Our target was an AgaR family transcriptional regulator from Escherichia coli, with this sequence: MSNTDASGEKRMTGTSERREQIIQRLRQQGSVQVNDLSALYGVSTVTIRNDLAFLEKQGIAVRAYGGALICDSTTPSVEPSVGR

The starting binder was a nanobody of 122 residues: QVQLQESGGGLVQAGGSLRLSCAAAGRTSGIYAMGWFRQAPGKEREFVGTMMWKSGKTYYADSVKGRFIISRDNAKNTVYLQMNSLKPEDTAVYYCAAIAYDESYGRKYLYWGQGTQVTVSS

A model of the two together, with the target as the first chain:
């Protein structure tokens, strides 16, 4: 499993990988629960709430105390068509 | 405490339409988002669509995009799901969800309704 791109960065484990998986779950299931994610990834609920706060700041989710709902504002932004 | 009540489910033929309603009641100072989800027998619950309450902006799963339309009635804290061009694959229990500020707990909470059955026959 070699994802050697121009950056040479690999995010195999830790916070970045966990957050990517949470995004995938949100896109597939539309919602997540803090306790479920804590159990799934073996991390504290505080850690999961920090992850969800990050995703809310990025515009991906709307956070509540016990979980989040998808707020799909993640559009491809690589090169908007010169707009406005 | 906030309570969500879905209604409007039923039996409909393929190609038909159905409109679901979800009303939010209880002690809330505001709704942040409402959404629709569904679960077919033996499958995981899947995303259908959400609406950000303040902006009115909506987001849909690819499988329903173009066929389902979320709308709202702000005065009644009610969200609707208009389902058009229904297919047998749309058969599921449909659930409403909402994120609302709960005055009693002083926090935003994610609430779920009890679900309403939609059956699409071929």
């Amino acid at each position: 499993m070699s994802n050697t791109d121009a950056s040479g960065e690999k995010r195999m484990t830790g916070t970045s990988e966990r957050r990517e998986q949470i995004i995938q779950r949100l896109r597939q299931q539309g919602s997540v629960q803090v306790n479920d994610l804590s159990a799934l990834y073996g991390v504290s609920t505080v850690t999961i709430r920090n992850d969800l706060a990050f995703l809310e700041k990025q515009g991906i989710a709307v956070r509540a105390y016990g979980g989040a709902l998808i707020c799909d504002s993640t559009t491809p932004s690589v090169e908007p068509s010169v707009g406005r | 405490q906030v309570q969500l009540q879905e209604s409007g489910g039923g039996l409909v033929q393929a190609g038909g339409s159905l409109r679901l309603s979800c009303a939010a009641a209880g002690r809330t100072s505001g709704i942040y988002a409402m959404g629709w989800f569904r679960q077919a027998p033996g499958k995981e619950r899947e995303f259908v669509g959400t609406m950000m309450w303040k902006s009115g902006k909506t987001y849909y799963a690819d499988s329903v995009k173009g066929r389902f339309i979320i709308s709202r009635d702000n005065a009644k804290n009610t969200v609707y799901l208009q389902m058009n061009s229904l297919k047998p694959e749309d058969t599921a229990v449909y659930y409403c969800a909402a994120i609302a500020y709960d005055e009693s707990y002083g926090r935003k909470y994610l609430y779920w309704g009890q679900g309403t059955q939609v059956t699409v026959s071929s």

The site centred on target strands carrying the nonpolar side chains of Val62, Ala64, Leu69 and Ile70. Around them lay the target's Arg27 to Ser31 stretch, Tyr65, and a loop from Cys71 to Pro76. The nanobody met this surface with its three CDR loops and part of its framework. Numbering is sequential along each chain and follows no antibody scheme. Every structure and binding effect here was computed, and none was measured.

Let's begin in CDR1, with p.Ala33Ser, which scored below the starting design. The binder's alanine had rested against target Val62, and with serine there was no reliable model of the complex. A hydroxyl was probably a poor partner for that nonpolar side chain. The starting sequence remained our working design, meaning the best so far and the parent of the next variant.

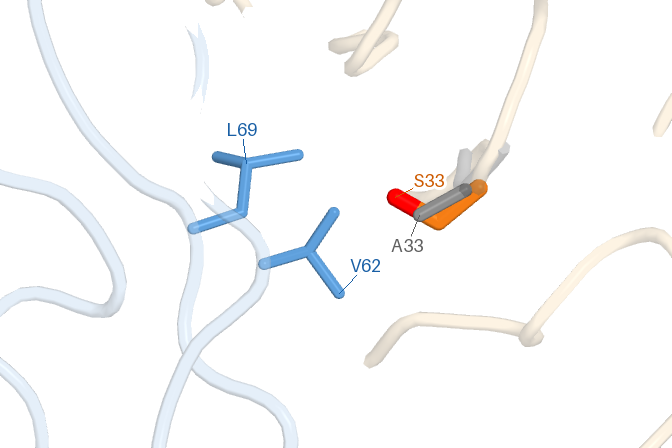
Here p.Ala33Ser is laid onto the earlier pose, with the old side chain gray, the new one orange, and target Val62 and Leu69 blue. Throughout, dashed lines are the polar contacts of just the one model drawn; the description keeps to bonds found in a majority of the models.

Next came p.Tyr59Arg in CDR2 with p.Ile99Leu and p.Leu110Ile in CDR3, a combination predicted to be advantageous. Tyr59 had lain along target Cys71, Asp72 and Ser73, whereas arginine met Ile70 and Cys71, despite the like charge of target Arg27 nearby. Binder residue 99 kept Val62 and Ala64 but lost Leu69, while residue 110 kept Leu69 and added Ala64.

The pose shifted too. Binder Phe47 gained a backbone hydrogen bond with target Gln28, Lys108 lost its bond to the target's Arg63 backbone, and framework packing against target Ser31 fell away. This variant alone could credit no single mutation, and all three entered the working design.

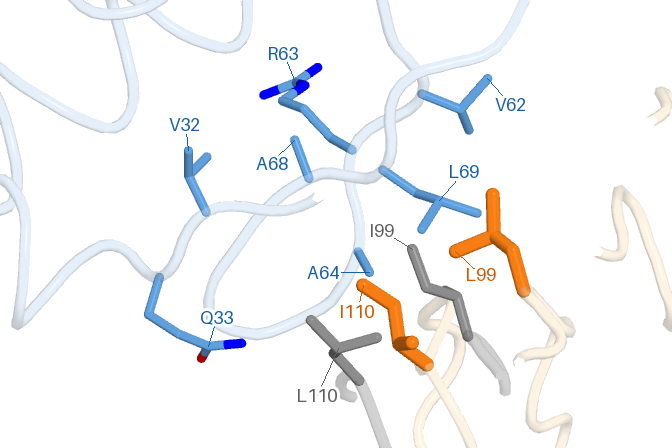
The p.Ile99Leu and p.Leu110Ile mutations appear with target Val62, Ala64 and Leu69.

With p.Arg59Asp, the nanobody scored far below that new working design. It settled differently, and residue 59 traded target Ile70 and Cys71 for Asp72. Removing a positive charge near target Arg27 might sound helpful, but the short acid gave up packing and sat beside another acid, which plausibly cost more.

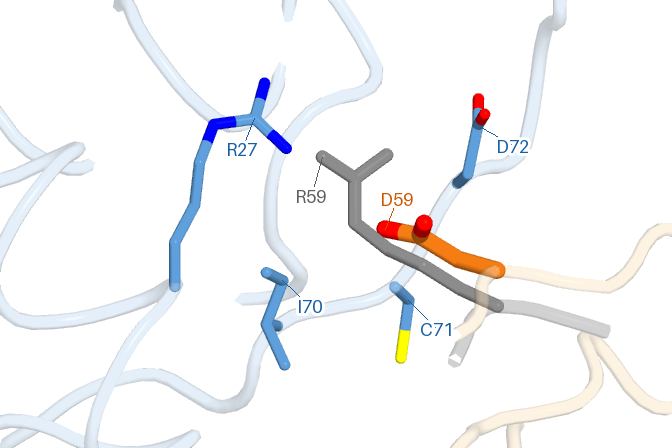
This is p.Arg59Asp beside target Arg27, Ile70, Cys71 and Asp72.

In CDR3, p.Ile110Glu was predicted to be severely damaging. Isoleucine had covered target Ala64 and Leu69, and the glutamate variant could not be placed with confidence. Burying a carboxylate strips away its water, and these nonpolar partners probably offered nothing in return.

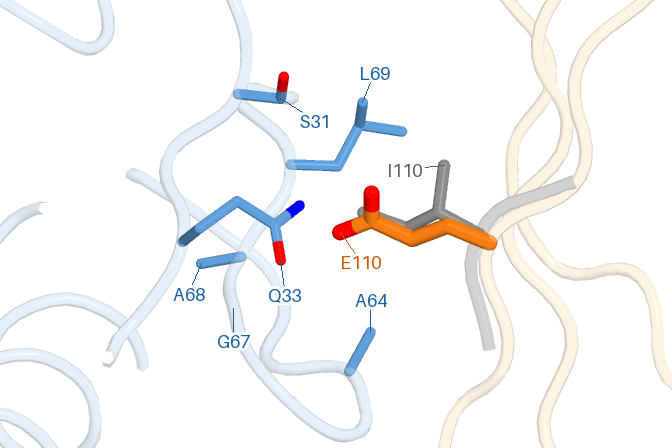
The earlier pose carries p.Ile110Glu near target Ala64, Ala68 and Leu69.

The p.Arg107Lys variant scored below the working design. Arginine had leaned on target Tyr65, which lysine only grazed. Binder Tyr105 picked up a contact with that ring, while Thr50 lost its packing against target Cys71. Since the charge was unchanged, arginine's broad, flat tip may have been what suited the tyrosine.

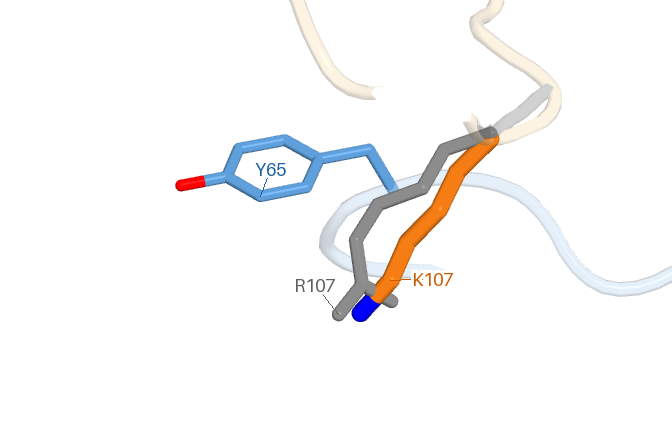
Target Tyr65 is drawn beside p.Arg107Lys.

Restoring the original residue with p.Arg59Tyr was predicted to be highly damaging. Arginine had contacted target Ile70 and Cys71, and no dependable pose emerged with tyrosine. This variant isolated one of the three earlier mutations, showing that Arg59 mattered, at least alongside the binder's Leu99 and Ile110.

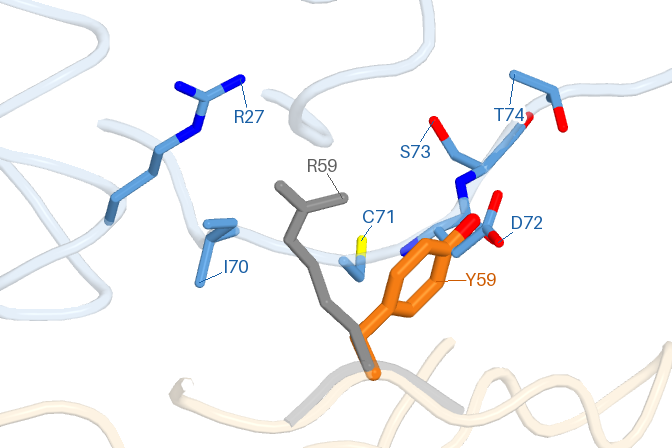
Here p.Arg59Tyr is overlaid on the earlier pose, by target Arg27 and Ile70 through Thr74.

A small polar residue there, p.Arg59Ser, scored far below arginine and left the pose uncertain. Serine presumably lacked the reach for target Ile70 and Cys71. Taking aspartate, tyrosine and serine together, we might infer a preference for a long, flexible, positive side chain near target Asp72.

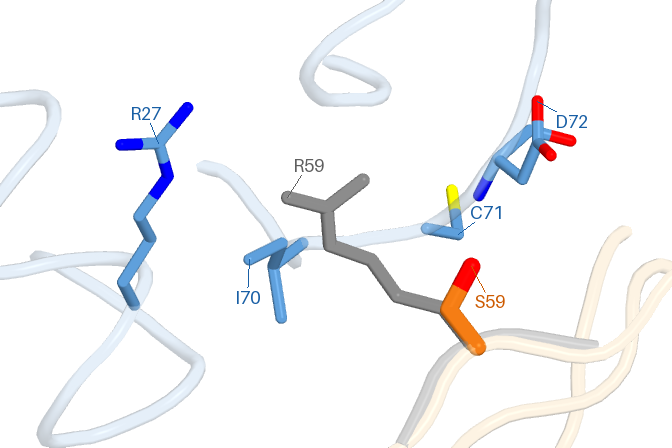
Target Arg27, Ile70, Cys71 and Asp72 surround p.Arg59Ser in the earlier pose.

Turning to binder position 99, p.Leu99Asp was predicted to be strongly damaging. Leucine had sat against target Val62 and Ala64, and aspartate yielded no convincing complex. The likely problem was a charge held close to the backbone, in the nonpolar middle of the site.

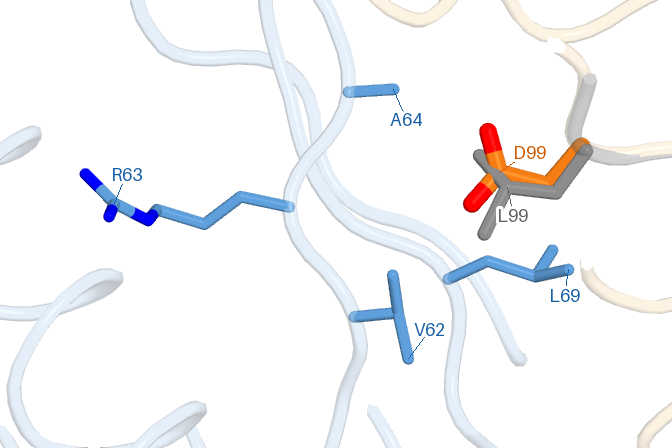
This view sets p.Leu99Asp on the earlier pose, facing target Val62, Ala64 and Leu69.

The opposite charge, p.Leu99Arg, also scored far below the working design. Again, leucine's packing on target Val62 and Ala64 gave way to an unresolved pose. The pair of results suggested that this patch disfavored charge of either sign.

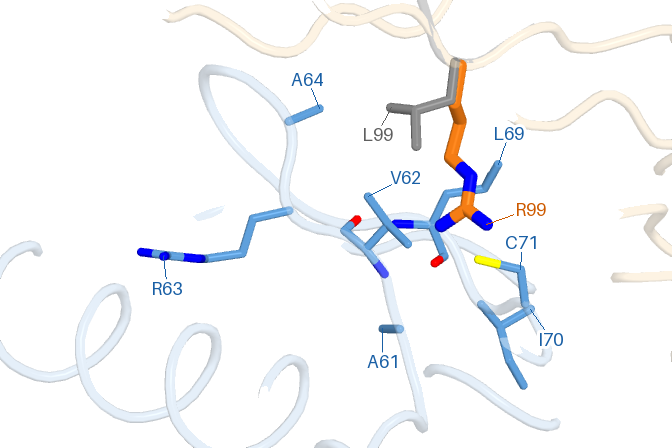
The earlier pose shows p.Leu99Arg with target Val62, Ala64, Leu69 and their neighbours.

For p.Ile110Lys, the prediction was severely damaging. Where isoleucine had met target Ala64 and Leu69, lysine gave no trustworthy arrangement. Its hydrocarbon stem apparently could not make up for its charged end, echoing glutamate at this position.

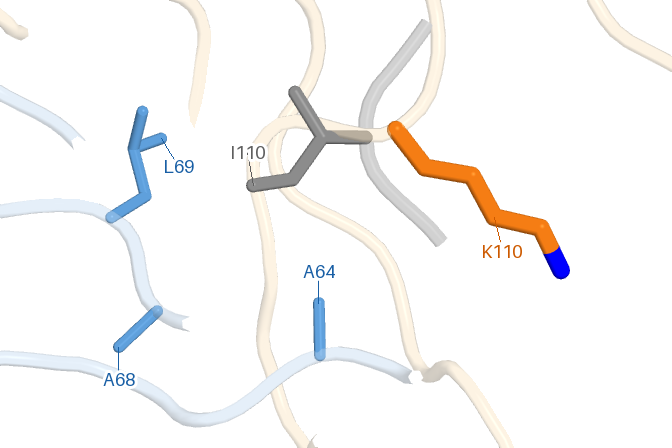
Here p.Ile110Lys is placed on the earlier pose beside target Ala64, Ala68 and Leu69.

An uncharged replacement, p.Ile110Met, scored far below isoleucine. Methionine held target Leu69 but lost Ala64, although binder Leu99 gained target Leu69 and binder Tyr105 gained target Tyr65. So being nonpolar was not enough, and isoleucine's compact, branched shape probably mattered too.

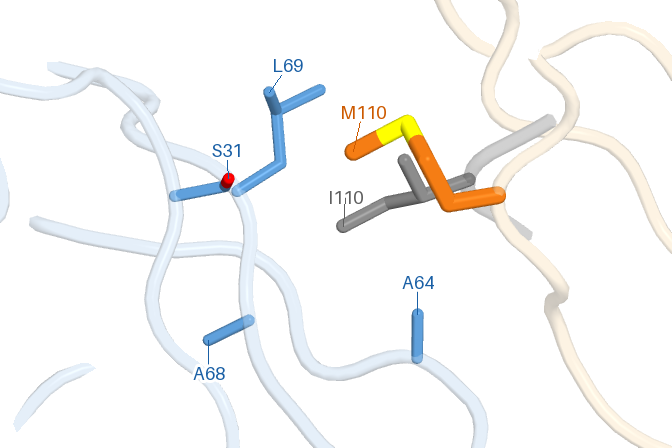
Target Ser31, Ala64, Ala68 and Leu69 frame p.Ile110Met.

Together, p.Leu99Ile, p.Lys108Arg and p.Tyr109Lys were predicted to be very damaging. Ile99 kept target Val62 and exchanged Ala64 for Leu69. Arg108 retained lysine's contact with target Ala64 and backbone bond with Tyr65, lost Val62, and formed a salt bridge with Glu56. Lys109 merely brushed target Ala64 and Tyr65, where tyrosine had packed against the latter.

In the shifted pose, binder Arg107 also left target Tyr65, Phe47 left target Gln29, and Thr50 lost its hydrogen bond to the target's Ile70 backbone. Those losses may have outweighed the salt bridge, though we cannot blame any one mutation.

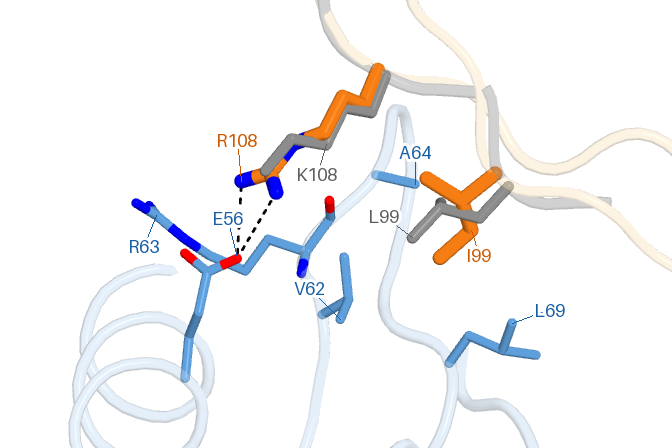
The p.Lys108Arg and p.Leu99Ile mutations are shown with target Glu56, Val62, Ala64 and Leu69.

Back in CDR2, p.Met52Tyr scored far below the working design. Methionine had followed the target loop along Cys71, Asp72 and Ser73, and with tyrosine the nanobody found no clear placement. Perhaps a rigid ring could not fit where the flexible chain had.

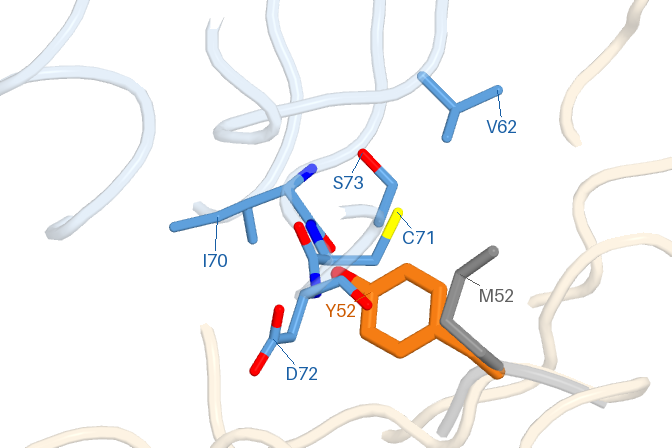
This overlay on the earlier pose shows p.Met52Tyr near target Val62 and Ile70 through Ser73.

On its own, p.Leu99Ile scored above the working design. Isoleucine kept target Val62 and Ala64 and added Leu69. Binder Ile110 now also reached target Gly67 and Ala68, and target Val62 gained binder Met52 while losing Lys108. Moving the side chain's branch closer to the backbone seemingly let the neighbours fit more snugly. This return to the starting residue was carried forward, and it suggested that the earlier triple containing it had suffered from the mutations at 108 and 109, or from the combination.

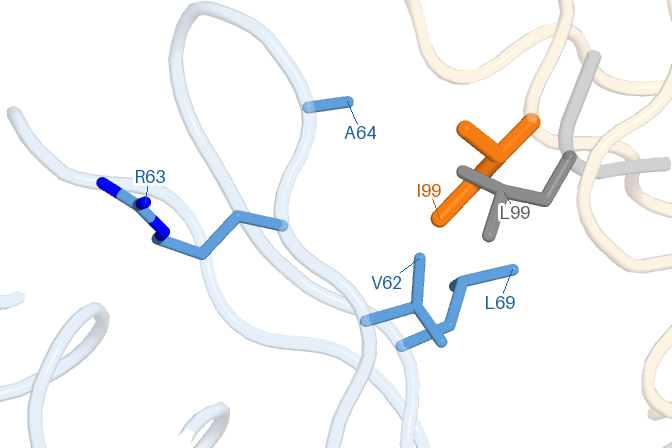
Here p.Leu99Ile faces target Val62, Arg63, Ala64 and Leu69.

On that background, p.Lys57Trp, p.Ala97Trp and p.Ile110Asp were jointly predicted to be severely damaging. Binder Lys57 had packed against target Asp72 and Pro76 and hydrogen-bonded to Thr74. Ala97 had scarcely reached target Leu69, and Ile110 had spanned target Ala64 and Gly67 through Leu69. No credible pose remained. An acid at 110 recalled the glutamate result, but either bulky tryptophan could have contributed.

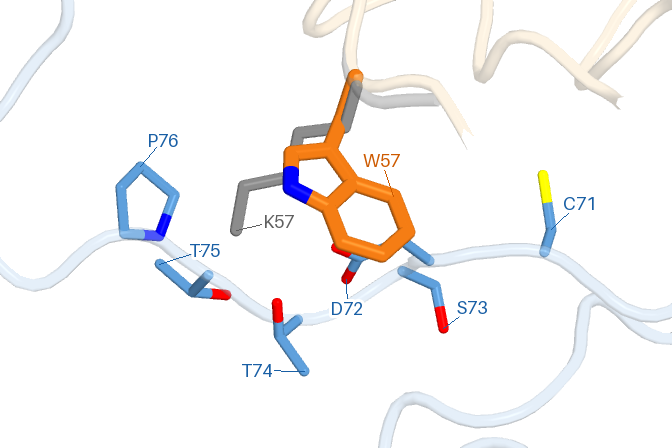
The earlier pose holds p.Lys57Trp beside target Cys71 through Pro76.

The variant combining p.Lys54Gln, p.Lys57Met and p.Ile110Val scored far below the working design, and its placement was unreliable. Binder Lys54 had made no lasting target contact. Methionine lacked the amino group that Lys57 could offer target Thr74, and valine brought one carbon fewer to the patch around target Leu69. Either loss could have mattered, but the three effects were not separated.

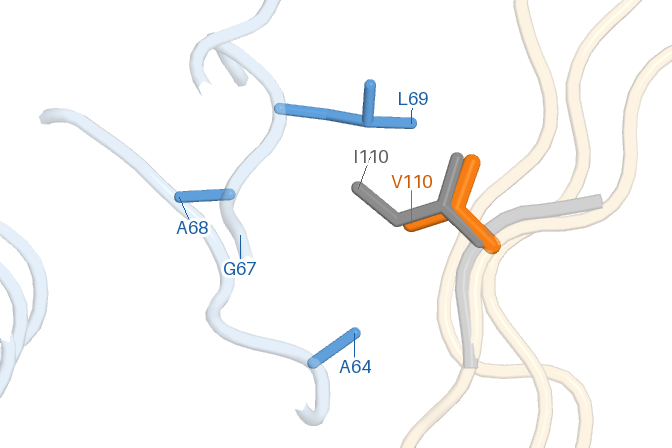
Here p.Ile110Val is superimposed on the earlier pose with target Ala64, Gly67, Ala68 and Leu69.

The best design overall was therefore the one reached by the lone p.Leu99Ile mutation. It scored far above the start, had a confidently predicted interface, and differed from the start only by p.Tyr59Arg and p.Leu110Ile: QVQLQESGGGLVQAGGSLRLSCAAAGRTSGIYAMGWFRQAPGKEREFVGTMMWKSGKTRYADSVKGRFIISRDNAKNTVYLQMNSLKPEDTAVYYCAAIAYDESYGRKYIYWGQGTQVTVSS

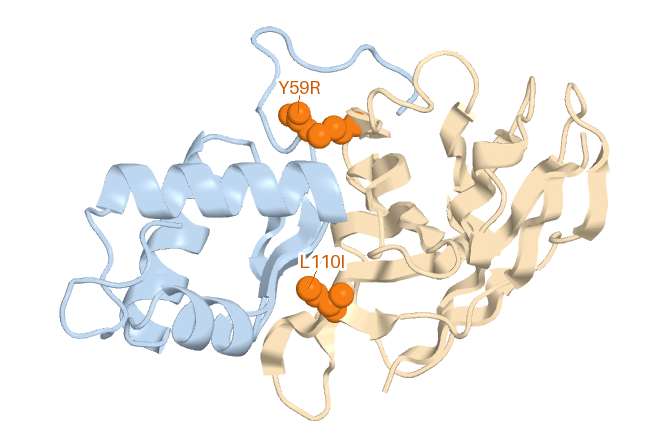
The whole final complex shows the target in pale blue and the binder in pale orange, with side chains that differ from the start as orange spheres.

So what did this target want from a binder? At the centre, the predictions favored isoleucine at binder positions 99 and 110, covering target Val62, Ala64 and Leu69, although isoleucine and leucine at 110 were never compared alone. Along the target's Ile70 to Pro76 stretch, they favored long, flexible side chains, with arginine at 59 and methionine at 52, accompanied by hydrogen bonds from binder Thr50 and Lys57. Binder Arg107, Lys108 and Tyr109 gathered around target Tyr65, with arginine preferred to lysine at 107. Framework residues Phe37, Glu44, Arg45, Phe47 and Trp112 met target Gln28 through Ser31, but were never varied.

The things to avoid in the binder, by these predictions, were either charge at 99 or 110, methionine at 110, serine at 33, tyrosine at 52, and a short or aromatic replacement at 59. Above all, the models favored a closely fitted nonpolar centre, where even the position of a branch made a difference.